# Designing a minibinder against a DUF5615 family PIN-like protein

The target, a DUF5615 family PIN-like protein from Bacteroidota (possibly one domain of it): MNFLVDANLPKYFAFFHHPQFSFVSDLDPGMSDTAIWNYALNHDLIILTRDADFFSRSLLATHKPKVVFFRFGNMTLEQMHIFFTENWERIIKAIESNYLVVATPHEINVVI

The starting minibinder, 76 residues long: SELRELIKGVRELKKEMEEELEEAEKEGKPEAREMIEQMLKNMVTLPMNPDLLEQFREALRAVKGGAKSFTLRLKV

This is the structural model for those sequences.
């Protein structure tokens, strides 16, 4: 599994320091949501984002990339690190068979 | 025991889903077929517990009632 990290997630977050993560900011810092969407689809990348636009697109599209939508609110980097450390395996298992996962501080919602 | 009941419930639900999958294919209902296939995949990949098992039961009832989507909730 390979991921495309949207600019609204911290690029230098230690958890993303791995070859499987690519960053929108490295491709084109001004990349539109449509361009990000098409790039992820064409390269078999899972979009990691805090932008509700990708959640909305995923609900309406049939031919689409996989999306993990994070609804964290005002979470510190320390809180994010704890969340990812404890829940990443669960998120990966959920997105393996699904096109949309919504992660909140208290629930991982799997849209089927 | 709880584990034995969970295993029994999962096996029964998988059988019911497979029967509904056959009915959906026979009746030409591609949206229901796709949802049931996706539920079966999730039952393999997600860690099962009694709450999640009941959520899958609700999802199957929703599909039988014509639903095109269902949201599974995994507590953190």
């Amino acid at each position: 599994m390979n991921f495309l990290v949207d600019a609204n997630l911290p690029k230098y977050f230690a958890f993303f320091h791995h070859p499987q993560f690519s960053f929108v900011s490295d491709l084109d810092p001004g990349m539109s949501d449509t361009a990000i969407w098409n790039y992820a689809l064409n390269h078999d990348l899972i979009i990691l984002t805090r932008d509700a636009d990708f959640f909305s697109r995923s609900l309406l599209a049939t031919h689409k990339p996989k999306v993990v939508f994070f609804r964290f609110g005002n979470m510190t980097l320390e809180q994010m690190h704890i969340f990812f450390t404890e829940n990443w395996e669960r998120i990966i298992k959920a997105i393996e068979s699904n096109y949309l996962v919504v992660a909140t501080p208290h629930e991982i919602n799997v849209v089927i | 025991s709880e584990l034995r009941e969970l295993i029994k419930g999962v096996r029964e639900l998988k059988k019911e889903m497979e029967e509904e999958l056959e009915e959906a294919e026979k009746e030409g209902k591609p949206e229901a077929r796709e949802m049931i296939e996706q539920m079966l995949k999730n039952m393999v990949t997600l860690p099962m517990n009694p709450d999640l098992l009941e959520q899958f039961r609700e999802a199957l009832r929703a599909v039988k009632g014509g639903a095109k989507s269902f949201t599974l909730r995994l507590k953190v």

The site centers on the target's last strand, Glu107 to Ile112. The binder lays its own strand alongside, with Phe70, Leu72, Leu74 and Val76 making backbone hydrogen bonds to target Ile112, Val110, Ile108 and His106, respectively. The binder's second helix and the loop after it reach toward target Ala94, Asn98 and Ile112.

All structures and outcomes here are computed, and none has been tested in the lab. Each design is built on, and compared with, the best one so far, called the template.

Design 1. The swap is p.Asn42Asp, in the binder's second helix, where the asparagine hydrogen-bonds to target Asn98. The design scores far below the template and is dropped. No reliable bound pose emerges. Aspartate keeps the shape but adds a charge and cannot donate a hydrogen bond, which may be costly in this particular binder.

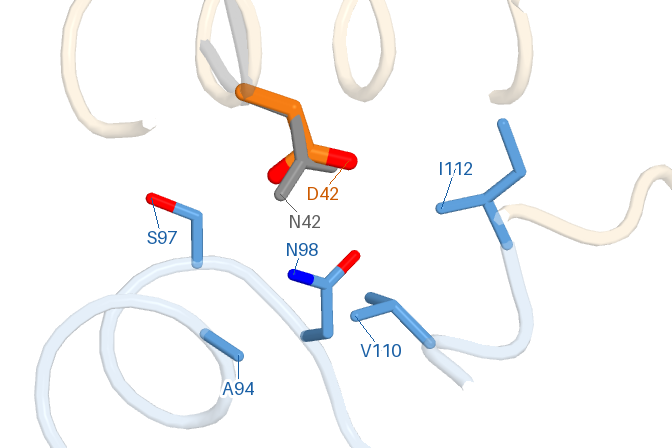
The p.Asn42Asp variant laid onto the template's pose near target Ser97 and Asn98, with the old side chain gray, the new one orange and target residues blue. Here and below, any dashes link polar atoms that lie close in one sampled model; the text follows the consensus of the predictions, so the two can differ.

Design 2. On the binder's strand, p.Arg73Lys replaces a residue that rests against target Glu107. Predicted binding is essentially unchanged, so the template stays. Lysine leans on Glu107 too, while binder Leu72 loses its packing against target Val110. Either long, positive side chain seems to suit this acidic neighbor.

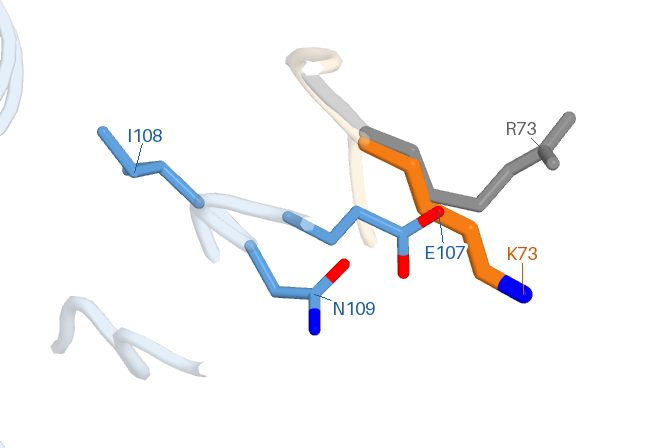
The p.Arg73Lys swap with target Glu107, Ile108 and Asn109.

Design 3. Binder Leu72, changed by p.Leu72Asp, pairs its backbone with target Val110 and nestles its side chain against Val110 and Ile112. The modelled interface deteriorates sharply, and the swap is discarded. The binder has no dependable placement, probably because a carboxylate would have to shed its water to sit against these hydrophobic residues.

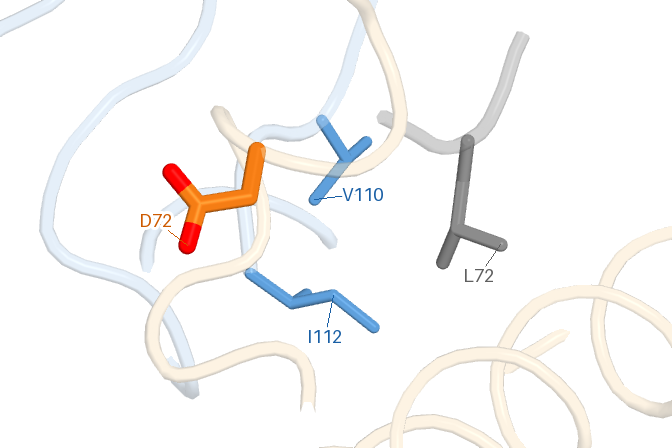
The p.Leu72Asp variant laid onto the template's pose beside target Val110 and Ile112.

Design 4. This design combines p.Gln38Ile + p.Lys75Pro. Gln38, in the second helix, only grazes target Ser97, Asn98 and Ile112, while Lys75, on the strand, brushes target Arg90 and His106. Predicted affinity increases, and both swaps enter the template. Ile38 now packs against Ile112, and the backbone of Pro75 hydrogen-bonds to Arg90. Added hydrophobic contact and a stiffer strand end could each help, but the gain cannot be assigned to either swap alone.

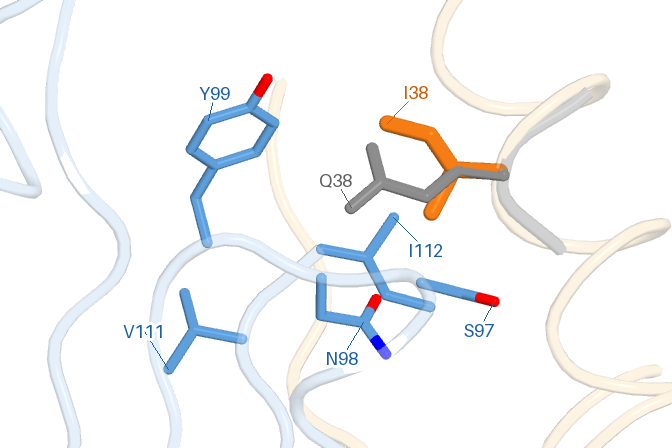
The p.Gln38Ile swap with target Ser97, Asn98 and Ile112.

Design 5. Now p.Asn42Asp is made on the updated template, where Asn42 still hydrogen-bonds to target Asn98. Predicted binding is much weaker, and asparagine stays. Again there is no convincing pose, so Ile38 and Pro75 are apparently not enough to accommodate the charge.

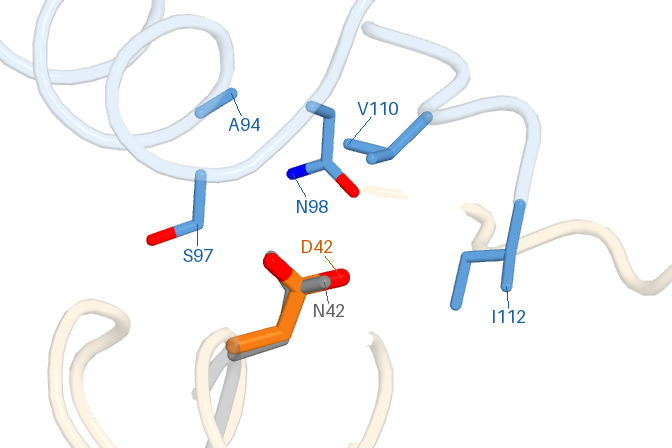
The p.Asn42Asp variant laid onto the template's pose near target Ala94, Ser97 and Asn98.

Design 6. At the binder's C-terminus, p.Val76Thr alters a residue that contacts target Phe83 and the stretch from Pro105 to Ile108, with a backbone hydrogen bond to His106. The design scores below the template and is set aside. Threonine keeps that bond and adds hydrogen bonds to the backbone of Pro105 and His106, but exchanges Phe83 for target Asn87. Elsewhere, binder Thr45 gains a hydrogen bond to target Ser97. The extra polar bonds seem not to repay the loss of hydrophobic packing.

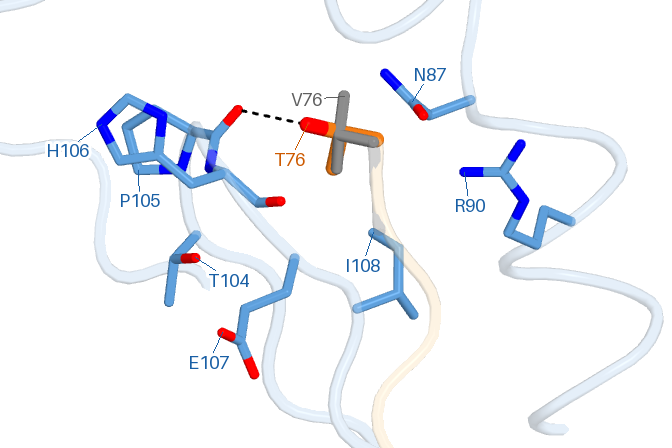
The p.Val76Thr swap with target Asn87, Pro105, His106, Glu107 and Ile108.

Design 7. With p.Leu72Glu, a longer acid replaces the leucine that sits against target Val110 and Ile112. Predicted affinity decreases steeply, and leucine is retained. The complex takes no well-defined arrangement. Since aspartate fared similarly, the likely problem is charge on a nonpolar patch, which extra reach does not solve.

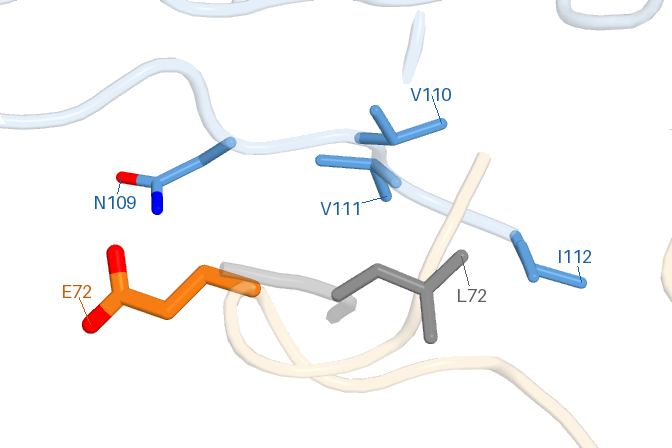
The p.Leu72Glu variant laid onto the template's pose beside target Val110, Val111 and Ile112.

Design 8. The swap p.Pro75Tyr changes the strand residue whose backbone hydrogen-bonds to target Arg90. This design scores well below the template and goes no further. Its bound position is uncertain. Tyrosine adds bulk and removes proline's backbone restraint, and either might unsettle the end of the paired strands.

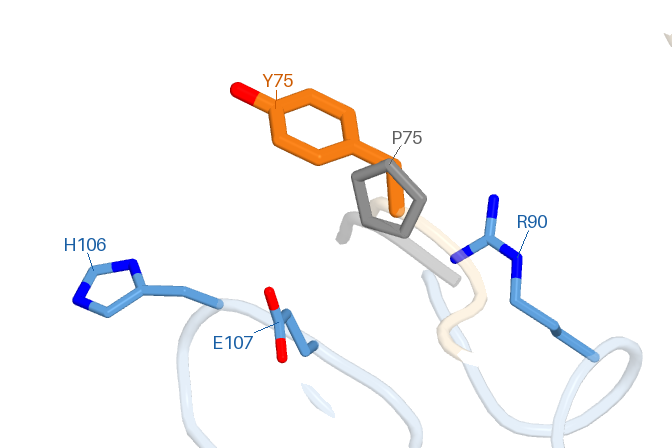
The p.Pro75Tyr swap with target Arg90, His106 and Glu107.

Design 9. Binder Leu74, the subject of p.Leu74Ile, pairs its backbone with target Ile108 and packs against Ile108 and Val110. The modelled interface improves, making this the template. Isoleucine keeps the pairing and the Ile108 contact but lets go of Val110, and binder Pro75 loses its bond to target Arg90. Those losses do not explain a gain. One possibility is that isoleucine, which branches close to the backbone and favors strands, steadies the pairing.

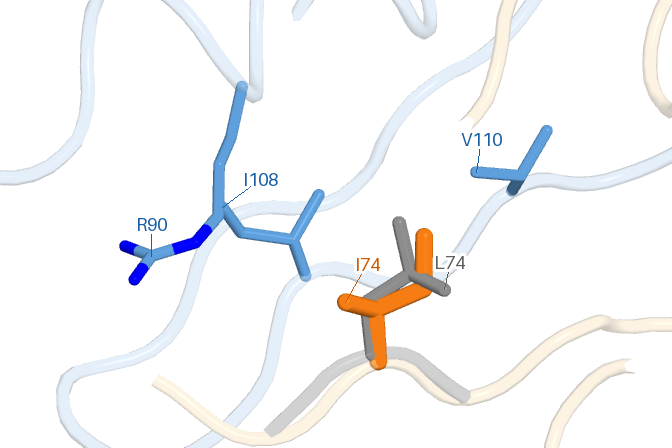
The p.Leu74Ile swap with target Arg90, Ile108 and Val110.

Design 10. On this template, p.Leu72Asp removes a leucine that meets target Val110 through both backbone and side chain. Predicted binding is far weaker, and the swap is rejected. No trustworthy pose is found, again suggesting that an acid is a poor neighbor for Val110.

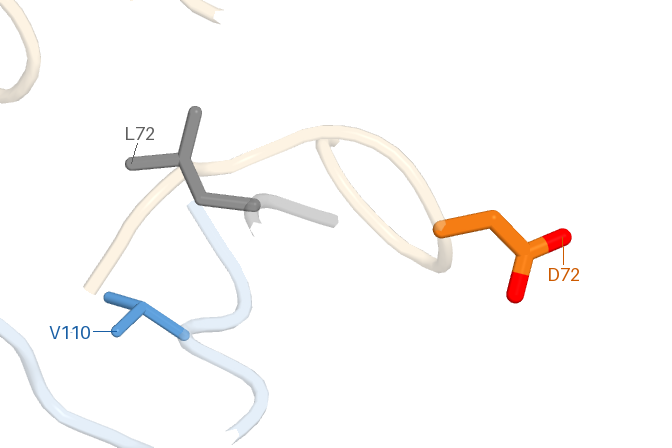
The p.Leu72Asp variant laid onto the template's pose beside target Val110.

Design 11. Near the start of the binder's strand, p.Phe70Tyr adds a hydroxyl to a residue that packs on target Ile112 and pairs with its backbone. The design scores above the template and replaces it. Tyr70 keeps the backbone bond but no longer packs on Ile112, so the contacts offer no clear reason. The more polar ring may be better suited to a partly exposed position.

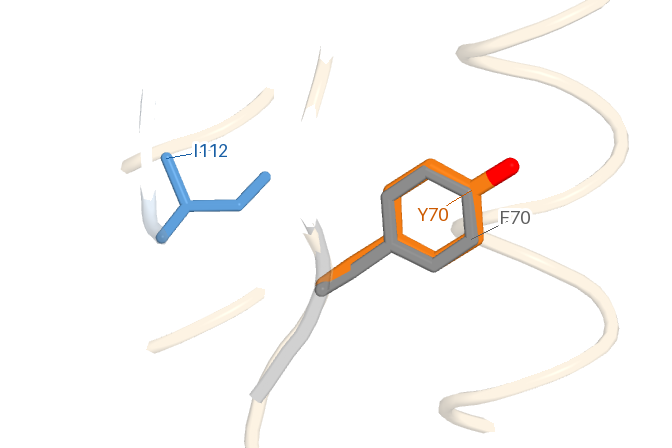
The p.Phe70Tyr swap with target Ile112.

Design 12. Here p.Pro75Glu replaces a proline that now only skims target His106 and Glu107. Predicted affinity decreases markedly, so proline remains. Glutamate makes just a glancing contact with His106. Repulsion from Glu107 could contribute, but neutral tyrosine also fared badly, so the loss of proline's rigidity may be the shared cause.

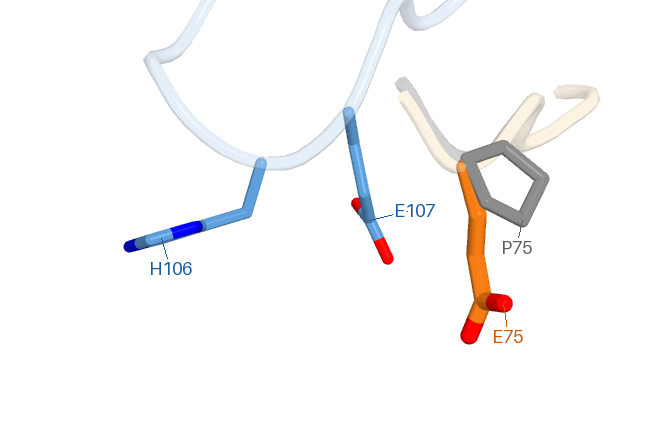
The p.Pro75Glu swap with target His106 and Glu107.

Design 13. The swap is p.Arg73Met, at a strand residue that both packs against target Glu107 and forms a salt bridge with it. The modelled interface deteriorates badly, and arginine is kept. The binder finds no settled position. Methionine is long but neutral, and since lysine was tolerated earlier, positive charge looks like the important feature.

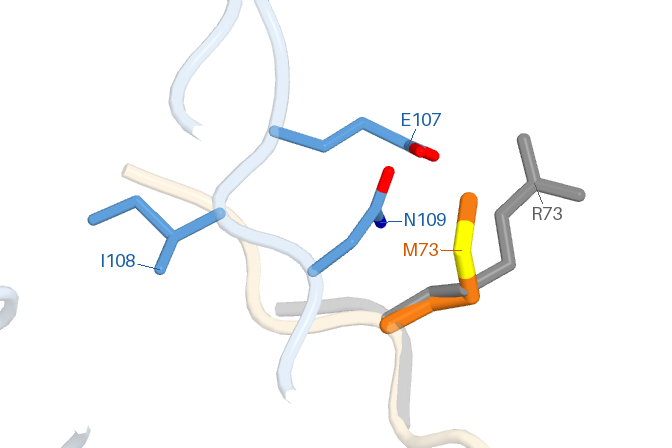
The p.Arg73Met variant laid onto the template's pose near target Glu107, Ile108 and Asn109.

Design 14. In the binder's first helix, p.Ile7Arg changes a residue with no lasting contact with the target. Predicted binding is stronger, and the swap is carried forward. Arginine makes no steady contact either, so any effect is presumably indirect, perhaps through the binder's fold or overall charge.

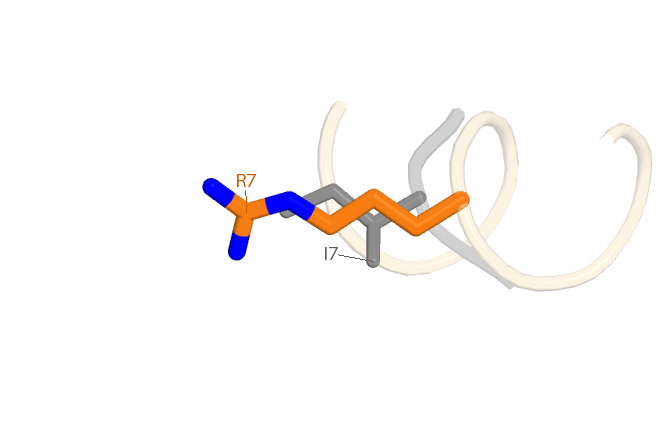
The p.Ile7Arg swap, with no target residue close enough to draw.

Design 15. Next door, p.Lys8Arg alters another first-helix residue that stays clear of the target. The design scores about level with the template, which is left as it is. Arginine also stays clear, and exchanging one positive side chain for another here probably changes little.

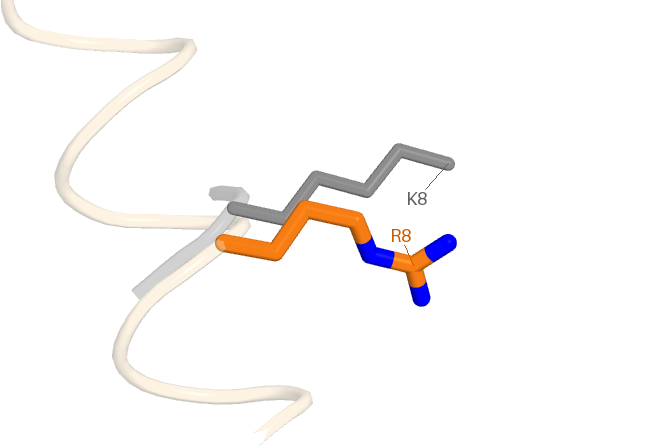
The p.Lys8Arg swap, with no target residue close enough to draw.

Design 16. The swap p.Asn42Asp returns, with Asn42 still hydrogen-bonded to target Asn98. Predicted affinity increases, and the design becomes the template. Aspartate keeps a hydrogen bond to Asn98, and binder Lys41 now packs against target Ser97. Since designs 1 and 5, the template has acquired Ile74, Tyr70 and Arg7. These may steady the complex or offset the added charge, though which of them matters is unresolved.

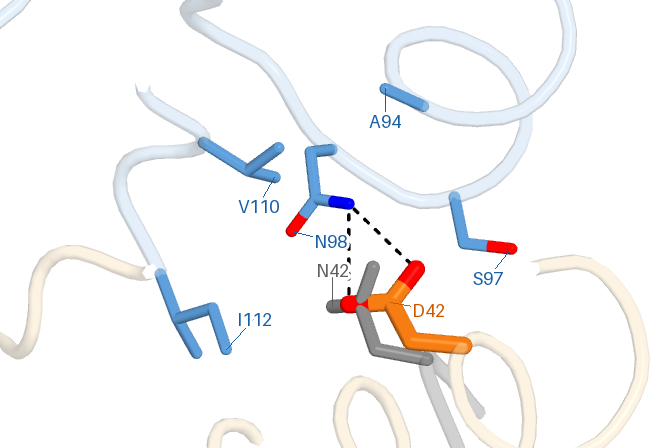
The p.Asn42Asp swap with target Ala94, Ser97 and Asn98.

Design 16 is the best overall. It carries p.Ile7Arg + p.Gln38Ile + p.Asn42Asp + p.Phe70Tyr + p.Leu74Ile + p.Lys75Pro and scores far above the starting binder, with a confidently predicted interface.

Its sequence: SELRELRKGVRELKKEMEEELEEAEKEGKPEAREMIEIMLKDMVTLPMNPDLLEQFREALRAVKGGAKSYTLRIPV

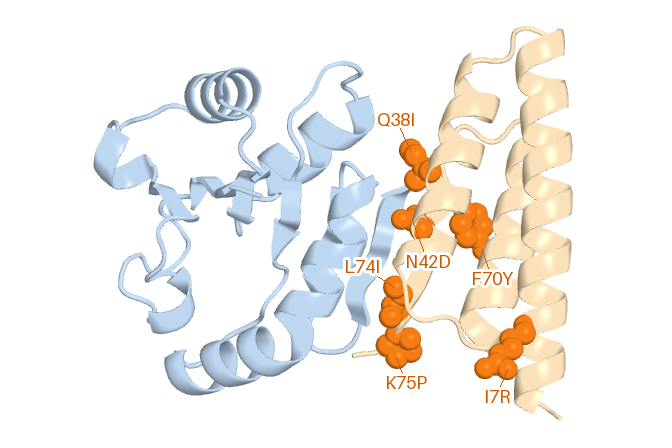
The whole final complex, with the target pale blue, the binder pale orange and side chains that differ from the start as orange spheres.

So what does this target want? The predictions favor a binder strand that pairs with target His106 to Ile112 through the backbone of positions 70, 72, 74 and 76. Along it, they favor tyrosine at 70, leucine at 72 against target Val110 and Ile112, and isoleucine at 74. They also favor a positive side chain at 73 facing target Glu107, proline at 75, and valine at 76 near target Phe83 and Ile108.

Beside the strand, the best model surrounds target Ile112 with the binder's hydrophobic Met35, Ile38 and Met39, and rests binder Leu46 on target Lys93 and Ala94. Position 42 offers a hydrogen bond to target Asn98, with aspartate favored only in the late template. Arginine at 7 is favored too, despite lying away from the interface.

The predictions argue against acids at 72, losing the charge at 73, tyrosine or glutamate at 75, and threonine at 76. They also caution against judging a swap by its added hydrogen bonds, or assuming that its result on one template will hold on another.